# Nanobody substitutions against a B30.2/SPRY domain-containing protein

The target, a B30.2/SPRY domain-containing protein from Neognathae: LSTEQYFSNVMLDPETAHPRLILSEDRKSVRWTDAEQDLPPTTPQRFDASSCVLGYQGFTLGSHYWEVEVARGRTWALGVARRSVPRKGWIPFQPEKGIWAMGRCRSRYRAFTSPVTTLPAPGETGRVRVALDYGEGQVAFYLAEREPPVFTFQKASFGGESVFPFFWVGREGTELCLRGGPPQPLCPPPIPTAAPSSSCPSPDTPRSPLLGPAAADAPLSPAPAQGAEGH

The starting nanobody, numbered sequentially along the chain: QVQLAESGGGLVQPGGSLRLSCSASGGSEPIYVMGWYRQAPGKQRELVASIFTLLKVVTNYADSVKGRFTISRDNVEKRVYLEMNNLKPEDTAVYYCNANVRGEQYWGQGTQVTVSS

Every structure and outcome here is a computed prediction, not a laboratory measurement.

## P to R at position 30, N to D at position 100

Q: How does a mutant with these CDR1 and CDR3 substitutions fare?

A: It is inferior by the score, so the starting design remains the parent. There, binder P30 has no consistent contact, while N100 rests against target Q57 and hydrogen-bonds to the G58 backbone. The mutant cannot be placed reliably, and neither new charge can be singled out as the cause.

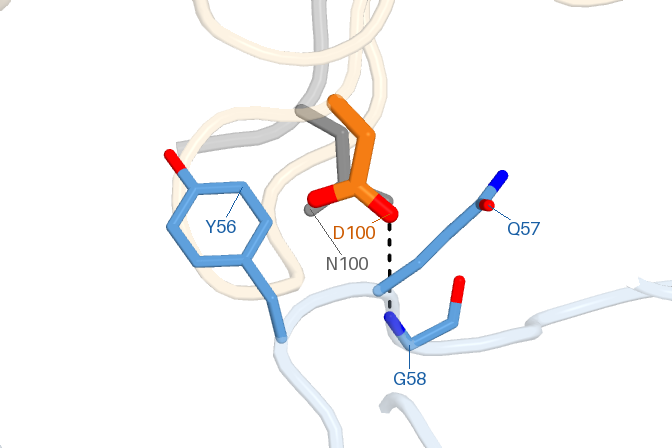
N to D at position 100 near target Y56, Q57 and G58, with the old side chain gray, the new one orange and target residues blue. Throughout, dashed lines are the polar contacts of just the one model drawn; a bond that most other predictions lack is treated as absent in the text.

## L to W at position 55, R to E at position 102

Q: What follows from enlarging a CDR2 residue and reversing a CDR3 charge?

A: Predicted binding is reduced, and the parent stays. Binder L55 touches target R27. Binder R102 forms a salt bridge with target D13, lies against E15 and Y56, and hydrogen-bonds through its backbone to R83. The mutant's pose is uncertain. Glutamate plausibly repels D13 and E15, though the tryptophan may also matter.

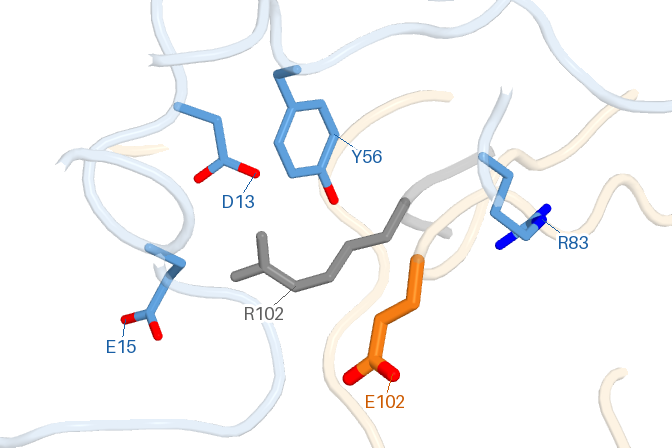
R to E at position 102, overlaid on the parent's pose, with target D13, E15, Y56 and R83.

## Y to I at position 32

Q: What happens when this CDR1 ring becomes a branched chain?

A: The mutant is inferior by the score and is dropped. Binder Y32 leans on target Y56, whereas isoleucine yields no dependable pose. A flat ring may suit that tyrosine better, or help shape the binder's loop.

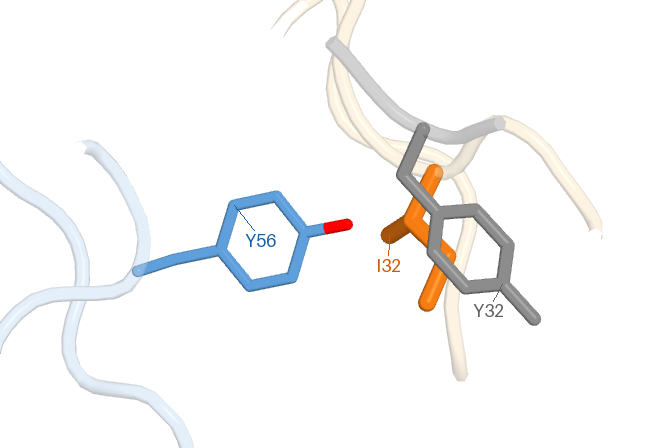
Y to I at position 32 beside target Y56.

## F to H at position 52

Q: How does a smaller, polar ring perform in CDR2?

A: Predicted binding is improved, making this mutant the parent. Binder F52 lies against target M11 and Y56, whereas H52 meets N9, a plausible polar partner. Binder L54 gains contact with target M11 and R27, while binder L55 leaves R27 and V58 leaves M11. The benefit may come from this wider rearrangement.

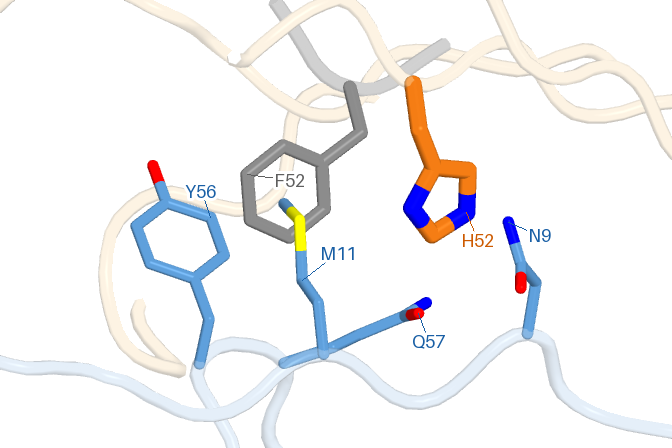
F to H at position 52 with target N9, M11, Y56 and Q57.

## R to L at position 102, E to A at position 104

Q: What does removing two CDR3 charges do?

A: Predicted binding is sharply reduced, and the parent stands. No reliable pose emerges. Neither leucine nor alanine can reproduce the salt bridges from binder R102 to target D13 and binder E104 to target R83. That probably explains the decline, although their shares are unknown.

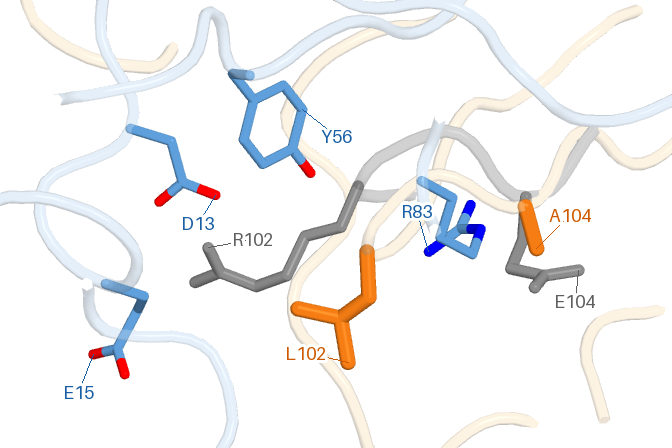
R to L at position 102 and E to A at position 104, overlaid on the parent's pose, with target D13, E15, Y56 and R83.

## G to Y at position 103

Q: What is the effect of an aromatic side chain at this CDR3 position?

A: By the score, the mutant is far inferior and is discarded. The backbone of binder G103 hydrogen-bonds to target R83 and S162, but with tyrosine the placement becomes uncertain. Glycine, lacking a side chain, probably lets the loop approach closely.

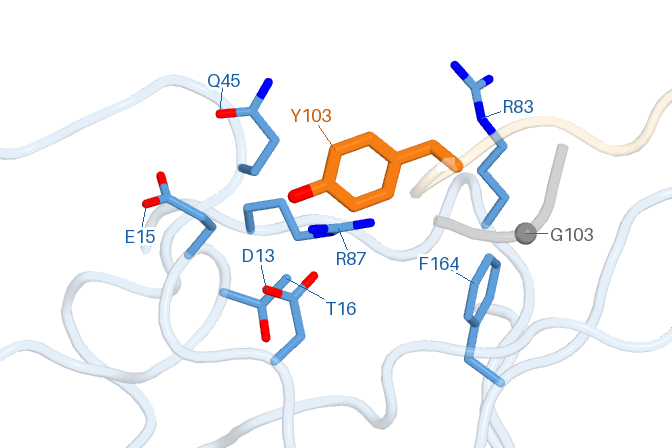
G to Y at position 103 among target D13, E15, R83 and F164.

## G to I at position 103

Q: How does an aliphatic side chain fare here?

A: Predicted binding is again greatly reduced, leaving the parent in place. The model finds no convincing pose. Isoleucine branches beside the backbone and may crowd the site or restrict the bend needed to reach target R83 and S162.

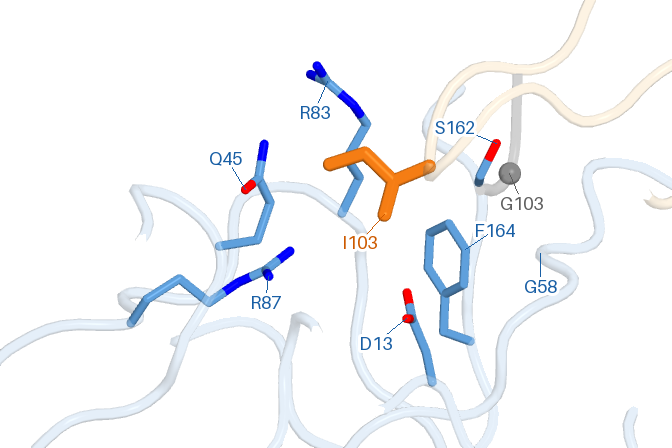
G to I at position 103 among target D13, R83, S162 and F164.

## H to S at position 52, G to F at position 103

Q: What comes of shrinking a CDR2 residue while enlarging one in CDR3?

A: The mutant is markedly inferior by the score and is set aside. Without a trustworthy pose, neither binder H52's contact with target N9 nor G103's backbone bonds have clear replacements. Bulk at position 103 could suffice as an explanation, so serine's effect is unknown.

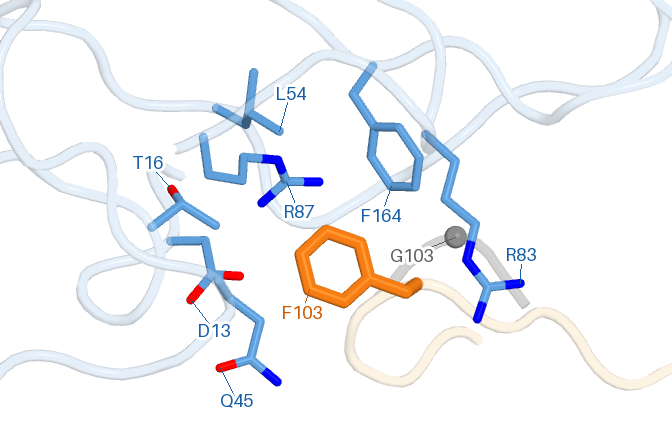
G to F at position 103 among target D13, T16, R83 and F164.

## H to A at position 52, G to H at position 103

Q: How does the design respond to alanine in CDR2 and histidine in CDR3?

A: A large reduction in predicted binding keeps the parent in place. The pose is unresolved. Alanine removes the ring that meets target N9, and histidine, although polar, probably crowds the approach to target R83 and S162. The two effects cannot be separated.

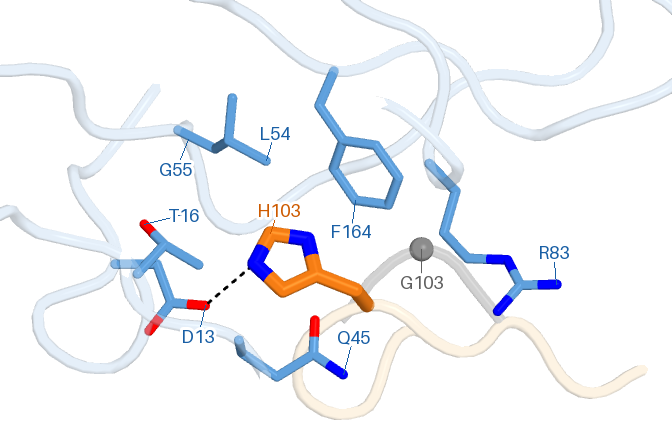
G to H at position 103 among target D13, T16, R83 and F164.

## R to K at position 102, E to D at position 104

Q: What if both CDR3 side chains change but keep their charges?

A: This mutant is inferior by the score, so the parent remains. Binder K102 still touches target Y56, but its salt bridge goes to E15 instead of D13, and the backbone bond to R83 disappears. The shorter binder D104 retains the salt bridge to target R83 but loses the packing. Reach and shape appear to matter alongside charge.

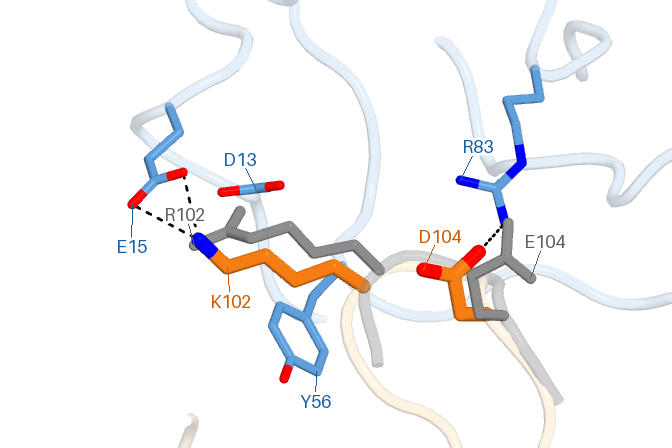
R to K at position 102 and E to D at position 104 with target D13, E15, Y56 and R83.

## P to R at position 30, L to F at position 54

Q: How do arginine in CDR1 and phenylalanine in CDR2 fare together?

A: The mutant is superior by the score, and both substitutions carry forward. Binder R30, like the proline, only grazes target Y56. Binder F54 keeps leucine's contacts with target M11 and R27 and adds D26. Binder Y32 also reaches target M11, and H52 hydrogen-bonds to N9. The broader ring may cover this surface better, but neither substitution is tested alone.

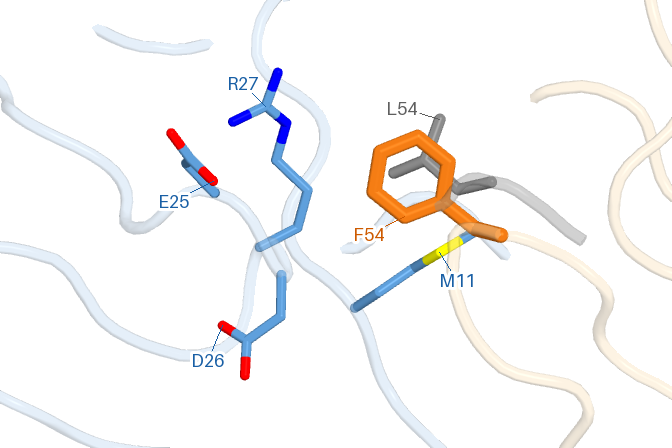
L to F at position 54 with target M11, E25, D26 and R27.

## Y to L at position 32, G to K at position 103

Q: What results from leucine in CDR1 and lysine in CDR3?

A: Predicted binding is strongly reduced, and the parent is kept. No dependable pose is found. Leucine removes the ring touching target M11 and Y56, while lysine adds bulk and positive charge near target R83. Either could be responsible, since single substitutions at both positions also score lower.

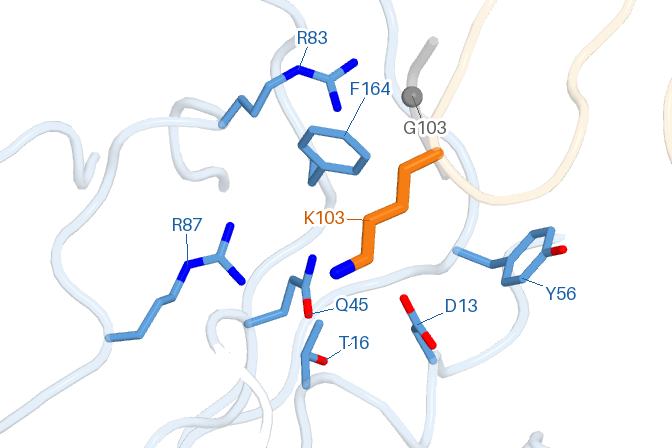
G to K at position 103 among target D13, Y56, R83 and F164.

## S to T at position 50, N to D at position 100

Q: What do an extra methyl in CDR2 and an acid in CDR3 produce?

A: Predicted binding is improved, and this becomes the parent. Binder S50 has no consistent partner, but T50 nestles against target Y6 and hydrogen-bonds to it through both side chain and backbone. Binder N60 also engages Y6. Binder D100 preserves asparagine's contacts with target Q57 and G58.

Three contacts lapse: binder Y32 with target M11, F54 with D26, and A62 with Y6. The new bonds to Y6 plausibly outweigh them, though threonine's contribution is not isolated. R30 and D100, unfavorable together at the start, are tolerated in this background.

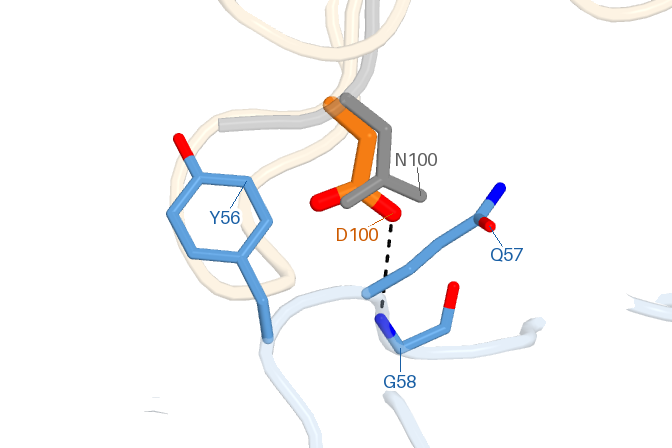
N to D at position 100 with target Y56, Q57 and G58.

## Q to H at position 105

Q: How does exchanging an amide for a ring in CDR3 turn out?

A: The mutant is superior by the score and replaces the parent. Binder H105 hydrogen-bonds to the target G58 backbone, as glutamine does in the parent. Binder F54 gains target Y56 and A62 regains Y6, while H52 loses its packing and a hydrogen bond with N9, and D100 leaves Q57. These exchanges do not clearly explain the gain.

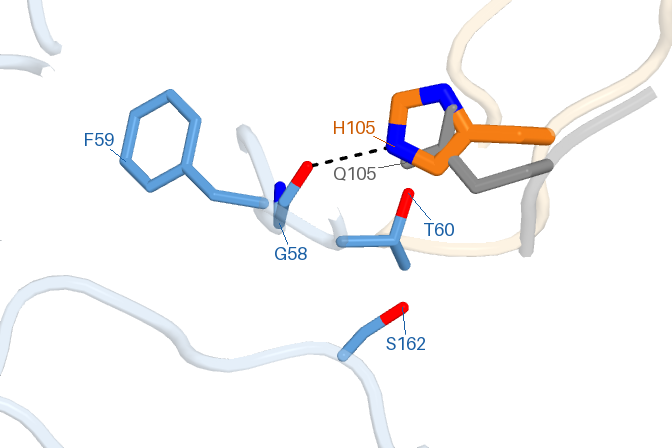
Q to H at position 105 with target G58, F59, T60 and S162.

## The resulting design

The best design carries R30, T50, H52, F54, D100 and H105. It is far superior to the start by the score, with a confidently predicted interface.

Its sequence: QVQLAESGGGLVQPGGSLRLSCSASGGSERIYVMGWYRQAPGKQRELVATIHTFLKVVTNYADSVKGRFTISRDNVEKRVYLEMNNLKPEDTAVYYCNADVRGEHYWGQGTQVTVSS

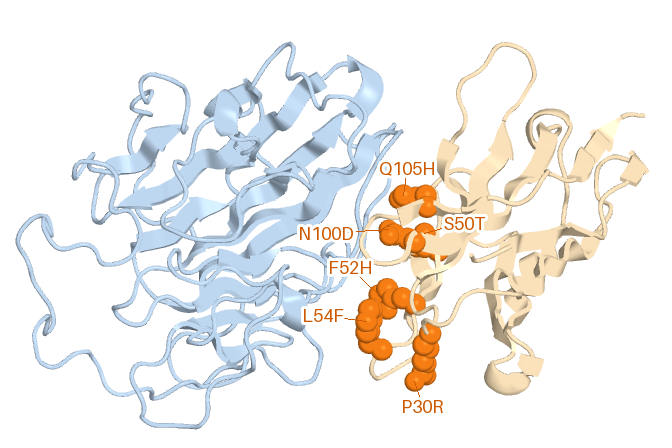
The whole complex, with the target pale blue, the binder pale orange and side chains that differ from the start as orange spheres.

## What this target wants from a binder

In CDR3, the predictions favor arginine at position 102 for target D13, E15 and Y56, glycine at 103 for backbone bonds to R83 and S162, and glutamate at 104 for R83. Polar side chains at binder positions 100 and 105 meet the target G58 backbone.

In CDR2, the favored design sets threonine at 50 against target Y6, supported by framework L47, N60 and A62. Histidine at 52 bonds to the target N9 backbone and touches M11, while an aromatic ring at 54 covers M11 and Y56. Binder V33 packs against target Y56 and Q57, and Y37 and W107 against L61, though these positions are never varied.

The predictions disfavor bulky residues at binder position 103, aliphatic replacements for Y32, and the tested departures from R102 and E104, even with both charges preserved.